# Mutating a minibinder against a Catenulispora Sel1-like repeat kinase

The target is a Sel1-like repeat-containing serine/threonine protein kinase from Catenulispora, possibly a single domain of it.

Target sequence: MWHLHEQEHIARWQAAAADGDIEAMLHLAHAAKHHDPAEAERWLRTATDLGSLEAAHKLGVMLCHRGDPETGEDFVHRAAIGGYQDAIATMGQFCERRGDLEGADAWFCKVSADDDSS

Starting minibinder: SEPEIIERLMPKLKAEMRKRGVVVSPENNRFYRHLLRKYYRKGYTLEETVQKAASWLQKNPVVL

Computed backbone of the complex, before any changes:
């Protein structure tokens, strides 16, 4: 039996997501991804349609895992072009896995090494 | 040489990642080297290079 606390969070996230809250949609997708992957995909698609680069990246990876790498990679690429750093790194990993080391390095070069002072 | 320096920093980065609870995946070694190179080339000390690369990986967690 799970935490009653999680059930309260899910209800709040559902209400916020119905109101257009992208962060709530991402939480709901994460909560559903192993038990109801179709629900997870629906939230990620909704958040992607609202402009979330993080959702586009997660959706793209999910589709690659499910055997639709053409569609999945397109979503990751869109997130990467938008500047989502995880997606830029993921594009490099896609290149590396297919043996395109020059392409992988080109993508990795685009990752921002911001100076976050301690 | 720079390649030798980066290879010596790799285990230090991985140790720092584990200390922070960041998952270390050997399939990402090429990317880890790339991060270390970027910070090293900015002129940071070896310790600062490791710390900055670890911070980047902590802020941008590994995707599924």

All structures and binding effects here are computed, and experiments would be needed to confirm them.

## Trial 1: K52S

K52S replaces Lys52 in the binder's third helix, which only grazes target Asp115. Predicted binding is greatly reduced, and the starting design is retained. The variant cannot be placed reliably on the target. Losing a long, positive side chain near an acidic stretch may matter, although so faint a contact hardly explains so large an effect.

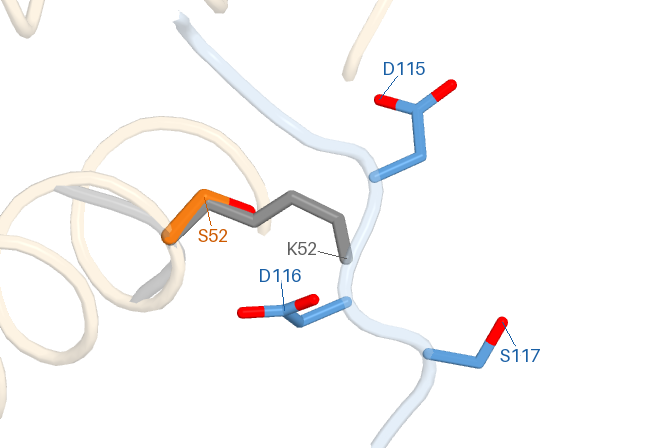
K52S is shown near target Asp115, Asp116 and Ser117, with the variant overlaid on the earlier design's pose, the old side chain gray, the new one orange and target residues blue. The close-ups each come from a single predicted structure, whose polar contacts are dashed; only those that persist from model to model count as bonds in the text.

## Trial 2: K52T

K52T substitutes threonine for the same lysine, at the fringe of target Asp115. The modelled interaction gets much weaker, so Lys52 stays. Again no dependable binding arrangement emerges. Threonine, like serine, is short and neutral, which suggests that reach or charge counts here.

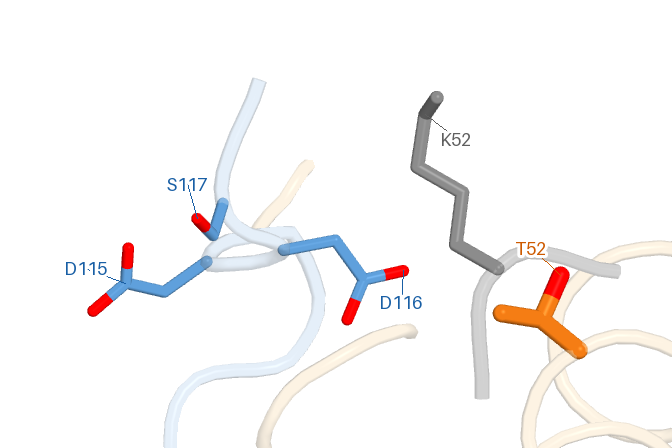
K52T is shown with target Asp115, Asp116 and Ser117.

## Trial 3: H34Y

Binder His34, in the second helix, rests against target Phe108, and H34Y gives it a larger ring. Predicted binding falls sharply, and the mutation is dropped. The variant's position on the target is uncertain, so its contacts cannot be interpreted. Tyrosine may be too long for a site that accommodates histidine.

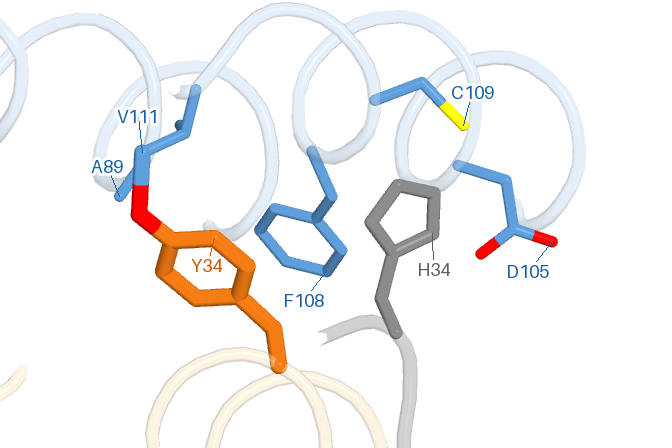
H34Y is shown among target Ala89, Asp105, Phe108, Cys109 and Val111.

## Trial 4: E27D and K52Q

E27D shortens binder Glu27, a loop residue that forms a salt bridge with target Arg97, while K52Q neutralizes the lysine near target Asp115. Together they leave the modelled interaction far weaker, and neither is kept. No reliable placement is found. The result fits a need for charge at binder position 52, but the shorter reach of aspartate could also contribute.

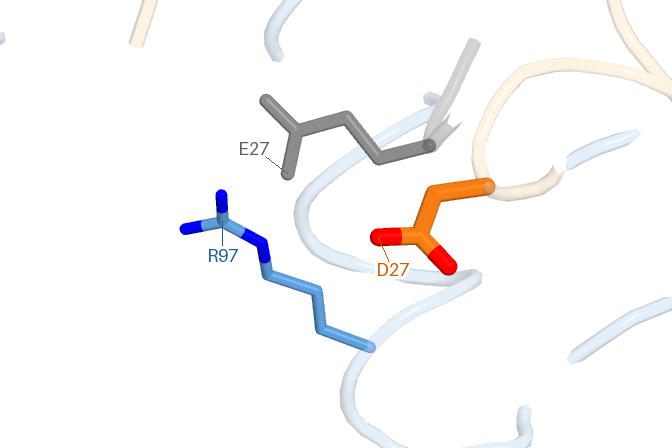
E27D is shown with target Arg97.

## Trial 5: R30Y

In the binder's second helix, Arg30 lies against target Glu96, Leu101 and Phe108 and pairs with the charge of Asp105. With R30Y, predicted binding is essentially unchanged, and the starting design remains the best so far.

Tyr30 still contacts target Glu96 and Phe108 and now hydrogen-bonds to Asp105, while the Leu101 contact and binder Glu27's salt bridge to target Arg97 disappear. A large side chain with a hydrogen-bond donor apparently serves here even without a charge.

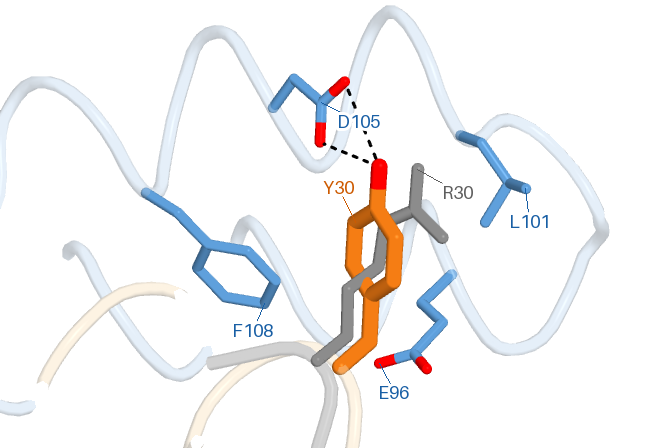
R30Y is shown with target Glu96, Leu101, Asp105 and Phe108.

## Trial 6: N60H

N60H alters Asn60 in the binder's C-terminal loop, which makes only glancing contact with target Gln85 and Asp86. The modelled interaction gets much stronger, making this the best design so far.

His60 settles against target Asp86, and binder Lys38 gains contact with target Cys109. The imidazole ring offers more surface than an amide and can donate a hydrogen bond to a carboxylate, so it plausibly anchors a loosely engaged loop.

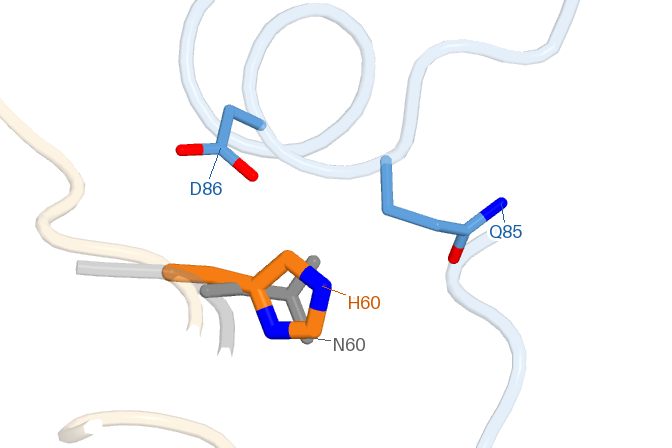
N60H is shown beside target Gln85 and Asp86.

## Trial 7: N28Y

Binder Asn28, in the loop before the second helix, hydrogen-bonds to target Gln93. Adding N28Y to the His60 design improves predicted binding, and both mutations are carried forward.

Tyr28 lies against Gln93 in place of the hydrogen bond. Elsewhere, binder His60 gains contact with target Gln85, and binder Leu64 trades target Phe94 for His57. Covering the glutamine with a broad ring may be worth more than a polar bond that competes with water.

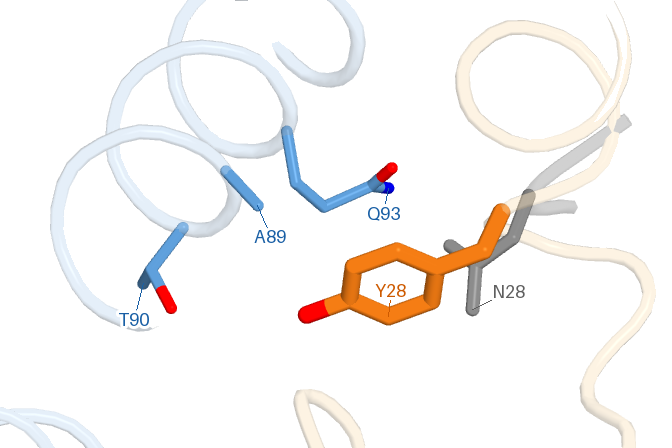
N28Y is shown with target Ala89, Thr90 and Gln93.

## Trial 8: K38V

K38V shortens Lys38 in the binder's second helix, which hydrogen-bonds to the backbone of target Cys109 and Val111 and touches both residues and Ala113. Predicted binding is reduced, and the lysine stays.

Val38 reaches only Ala113. Other losses include the salt bridge between binder Glu27 and target Arg97 and the contact between binder Lys42 and target Ala113. Lysine probably caps the backbone carbonyls where the target helix ends, which valine cannot do.

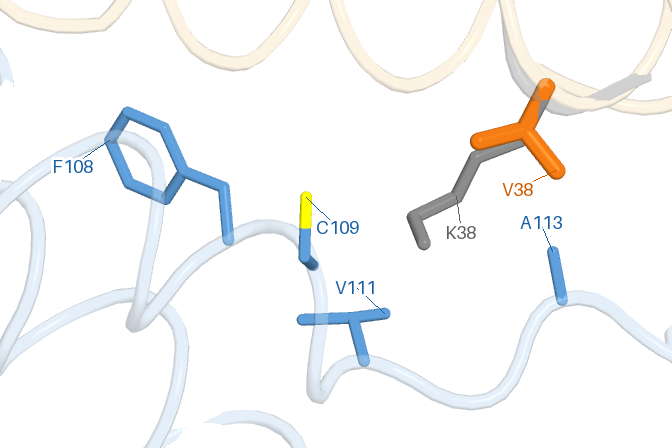
K38V is shown with target Phe108, Cys109, Val111 and Ala113.

## Trial 9: Y39W

Tyr39, also in the binder's second helix, sits against target Ala113 and hydrogen-bonds to its backbone. Y39W makes the modelled interaction weaker and is set aside.

Trp39 keeps the contact but not the hydrogen bond. Binder Lys38 also loses its packing against target Cys109, and binder Lys42 against target Ala113. The tyrosine hydroxyl seems better placed to hold this target loop than the bulkier indole is.

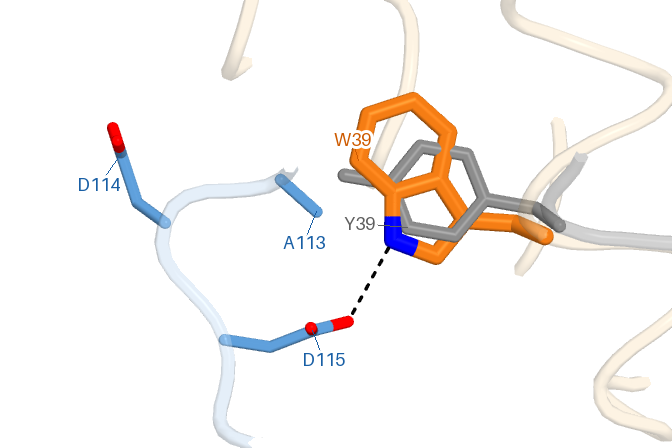
Y39W is shown with target Ala113, Asp114 and Asp115.

## Trial 10: S55T

S55T adds a methyl group to Ser55 in the binder's third helix, which has no consistent contact with the target. Predicted binding stays about level, so the best design so far keeps serine.

Thr55 just brushes target Asp116, while binder His34 exchanges its contact with target Cys109 for a hydrogen bond to Asp105. Position 55 is probably too peripheral for such a small change to matter.

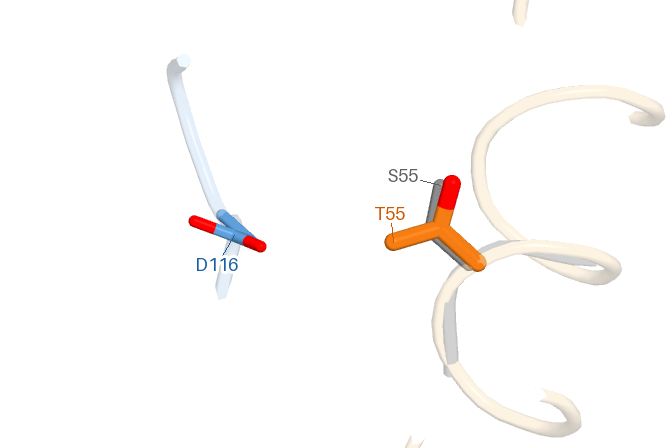
S55T is shown near target Asp116.

## Trial 11: E27Y and F31W

E27Y replaces the binder glutamate that pairs with target Arg97 and hydrogen-bonds through its own backbone to target Gln93. F31W enlarges Phe31 in the binder's second helix, which nestles against target Ala89, Phe108 and Val111. Predicted binding is greatly reduced, and both are discarded.

Tyr27 touches Arg97 without either polar bond, and Trp31 keeps the phenylalanine's neighbors. Binder Lys38 loses its hold on target Cys109 and its packing against Val111. Lost charge pairing, crowding or both could be responsible.

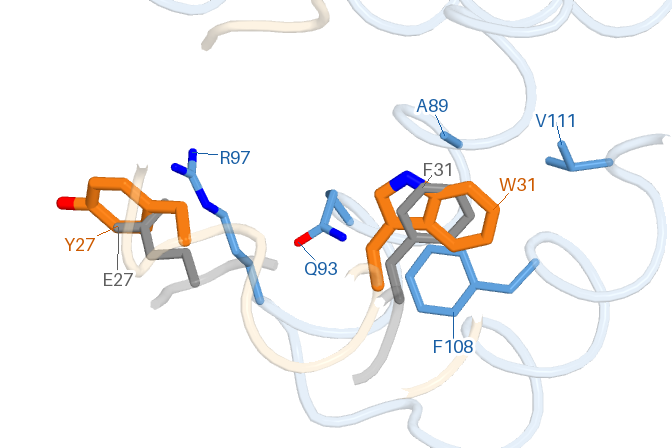
F31W and E27Y are shown with target Ala89, Gln93, Arg97, Phe108 and Val111.

## Trial 12: R30P

R30P puts proline in place of the binder arginine that spans target Glu96, Leu101, Phe108 and Asp105. The modelled interaction gets weaker, and Arg30 is retained.

The binder shifts, with Pro30 touching target Gln93, Glu96 and Phe108. Binder Arg33 now pairs with target Glu96 and binder His34 bonds to target Asp105, but binder Glu27, Tyr28 and Phe31 lose their links to target Arg97, Gln93 and Ala89, respectively. Unlike arginine or tyrosine, proline cannot donate a hydrogen bond to Asp105, and its rigid backbone may contribute to the shift.

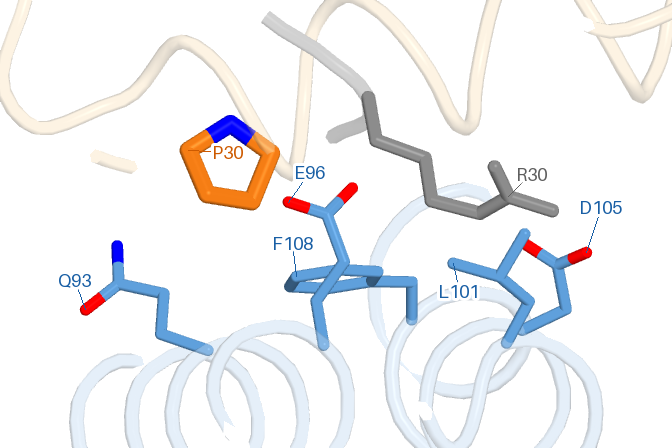
R30P is shown with target Gln93, Glu96, Leu101, Asp105 and Phe108.

## Trial 13: F31W

F31W is now made alone, at the binder phenylalanine facing target Ala89, Phe108 and Val111. The result is a far weaker modelled interaction, and the mutation is not kept.

Trp31 touches the same residues, but other contacts rearrange. Binder Trp56 loses its hydrogen bond to the backbone of target Ser112, binder His60 leaves target Gln85, and binder Leu64 moves from target His57 to Thr90 and Phe94. The fused rings are probably too wide for this site, and tryptophan alone could account for the loss in trial 11.

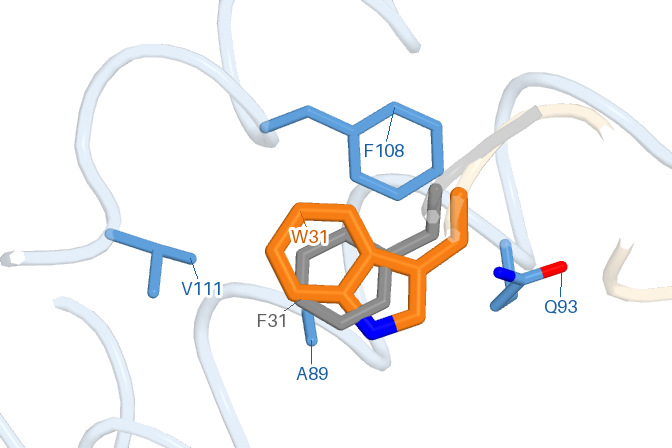
F31W is shown with target Ala89, Gln93, Phe108 and Val111.

## Trial 14: E27H and F31L

E27H replaces the binder's link to target Gln93 and Arg97, and F31L removes the ring facing target Ala89, Phe108 and Val111. Predicted binding is reduced, leaving the best design so far as it was.

His27 only skims Gln93 and Glu96, and Leu31 no longer reaches Val111. The lost salt bridge and an underfilled hydrophobic site are both plausible causes, and this trial cannot separate them.

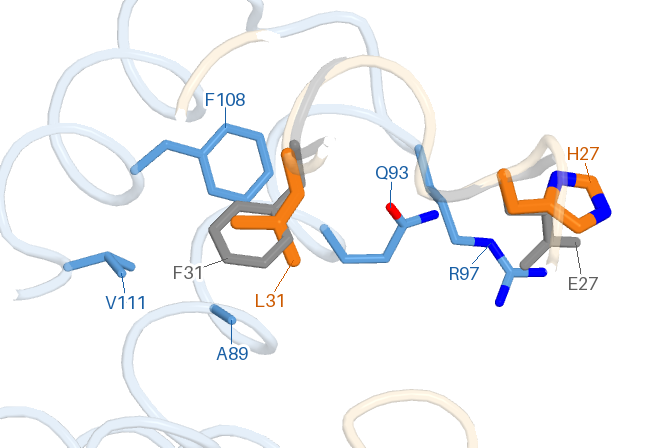
F31L and E27H are shown with target Ala89, Gln93, Arg97, Phe108 and Val111.

## Trial 15: M17Q and F31Y

M17Q changes Met17 in the binder's first helix, which makes no lasting target contact. F31Y adds a hydroxyl to the ring beside target Ala89, Phe108 and Val111. The modelled interaction gets stronger, and both mutations join the best design so far.

Gln17 stays clear of the target, and Tyr31 keeps the same neighbors. Binder His34 moves from target Cys109 to hydrogen-bond with Asp105, binder Lys42 swaps packing against target Ala113 for a bond to its backbone, and binder Lys38 loses its packing against target Val111. Tyrosine may subtly reseat the helix without tryptophan's width, but an indirect effect of Gln17 cannot be excluded.

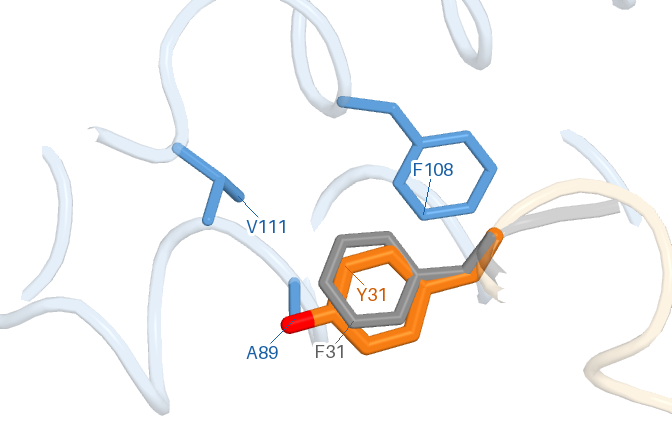
F31Y is shown with target Ala89, Phe108 and Val111.

## Trial 16: P61A

Pro61, in the binder's C-terminal loop, has only marginal contact with target Asp86. P61A reduces predicted binding, so proline stays.

Ala61 is just as marginal, but binder His60 loses its packing against target Asp86, and binder Val63 against target His57. Proline likely helps by stiffening the loop and positioning its neighbors.

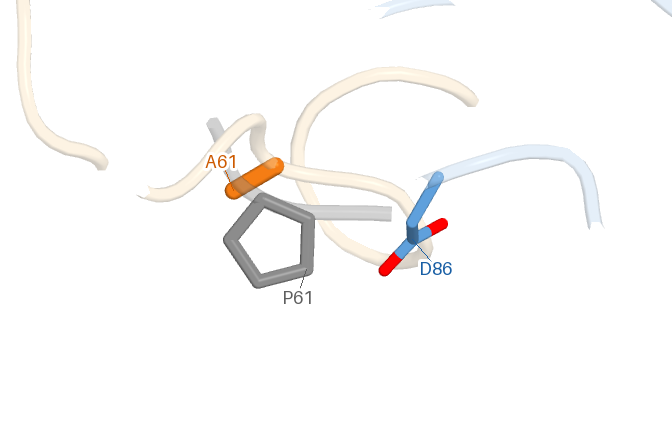
P61A is shown near target Asp86.

## Trial 17: H34Q

By this point binder His34 touches target Asp105 and Phe108 and hydrogen-bonds to the aspartate. With H34Q the modelled interaction gets weaker, and histidine is retained.

Gln34 contacts Phe108 and Cys109 but no longer engages Asp105. Together with the tyrosine result, this suggests that the site prefers a compact polar ring.

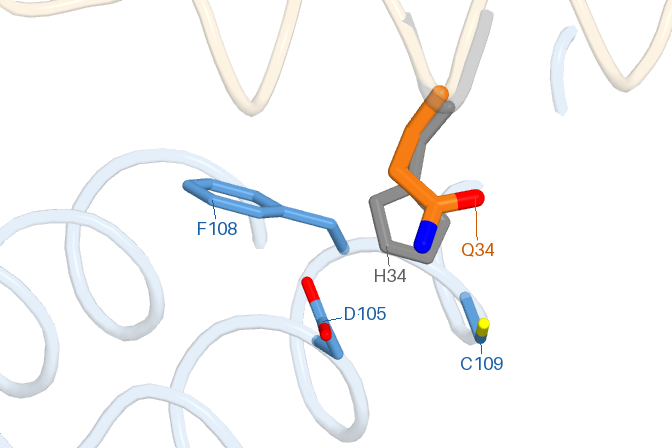
H34Q is shown with target Asp105, Phe108 and Cys109.

## Trial 18: L64F

L64F enlarges the binder's last residue, Leu64, which lies against target Thr90, Gln93, Phe94 and Arg97. Predicted binding is little changed, and the mutation is not adopted.

Phe64 gives up those contacts and hydrogen-bonds through its backbone to target His65. The salt bridge to target Asp115 passes from binder Lys52 to Lys42, and binder His60 loses its packing against target Asp86. The chain end appears able to adopt alternative, roughly equivalent arrangements.

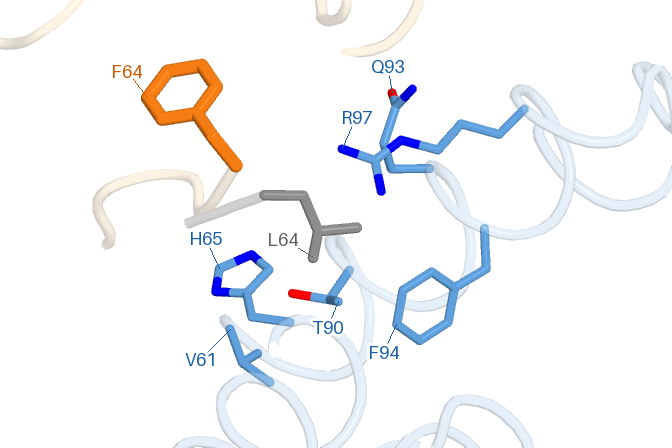
L64F is shown with target Val61, His65, Thr90, Gln93, Phe94 and Arg97.

## Trial 19: E27Y and Y31F

E27Y replaces binder Glu27, which now hydrogen-bonds to target Gln93 through both backbone and side chain and still pairs with Arg97. Y31F restores phenylalanine against target Ala89, Phe108 and Val111. Predicted binding drops steeply, and neither mutation is kept.

Tyr27 merely grazes target Glu96, while Phe31 keeps the tyrosine's neighbors. Binder Lys42 gains a salt bridge to target Asp114 but loses its bond to the Ala113 backbone, and binder Tyr44 and Lys52 lose contacts with target Asp115. Removing Glu27's polar links is a likely contributor, though its share cannot be separated from that of Y31F.

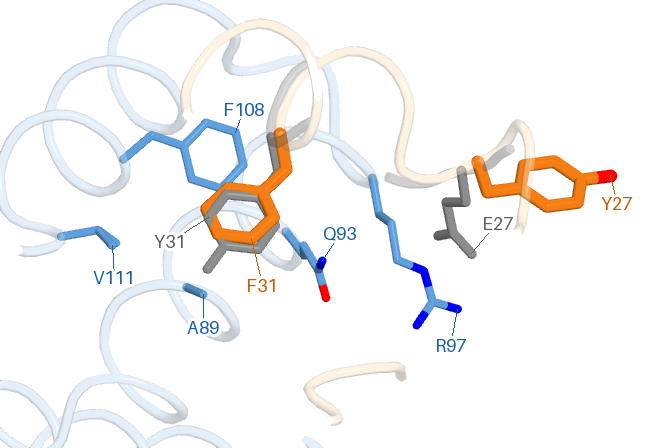
Y31F and E27Y are shown with target Ala89, Gln93, Arg97, Phe108 and Val111.

## The best design overall

The best design comes from trial 15 and carries M17Q, N28Y, F31Y and N60H. Its predicted binding is greatly improved over the start, and its interface is modelled with confidence.

Final sequence: SEPEIIERLMPKLKAEQRKRGVVVSPEYNRYYRHLLRKYYRKGYTLEETVQKAASWLQKHPVVL

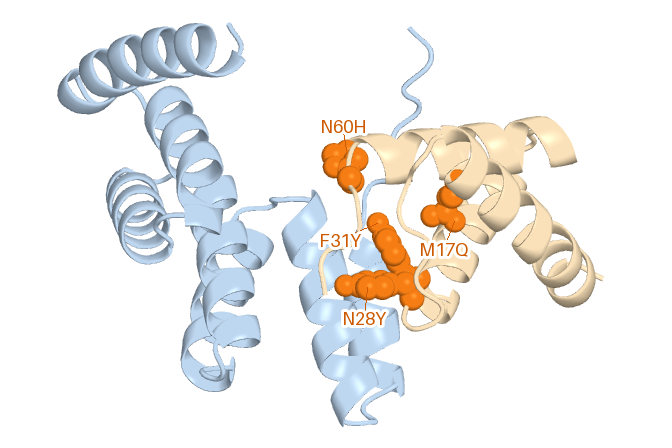
The whole final complex is shown with the target pale blue, the binder pale orange and the side chains that differ from the start as orange spheres.

## What the target wants from a binder

The predictions favor a binder helix laid across target Phe108. Binder position 31 suits a single aromatic ring against target Ala89, Phe108 and Val111, with tyrosine in the best design and tryptophan strongly disfavored. Near target Asp105, binder position 30 takes a large hydrogen-bond donor, arginine or tyrosine, rather than proline. Position 34 prefers histidine to tyrosine or glutamine.

Along target Cys109 to Asp115, the models favor long donors and positive charge. Binder Lys38 and Tyr39 bond to the target backbone and should not give way to valine and tryptophan, respectively. Binder Lys42, Tyr44 and Trp56 add support, although they were never varied. Every variant with a neutral residue replacing binder Lys52, near target Asp115, is predicted to bind far more weakly.

In the binder's loops, the predictions favor Tyr28 against target Gln93 and His60 against target Asp86, with binder Pro61 probably holding the histidine in place. Binder Glu27 is the safest partner for target Gln93 and Arg97, though it was only ever replaced alongside another mutation. Binder positions 55 and 64 tolerate the substitutions tried, without predicted gain.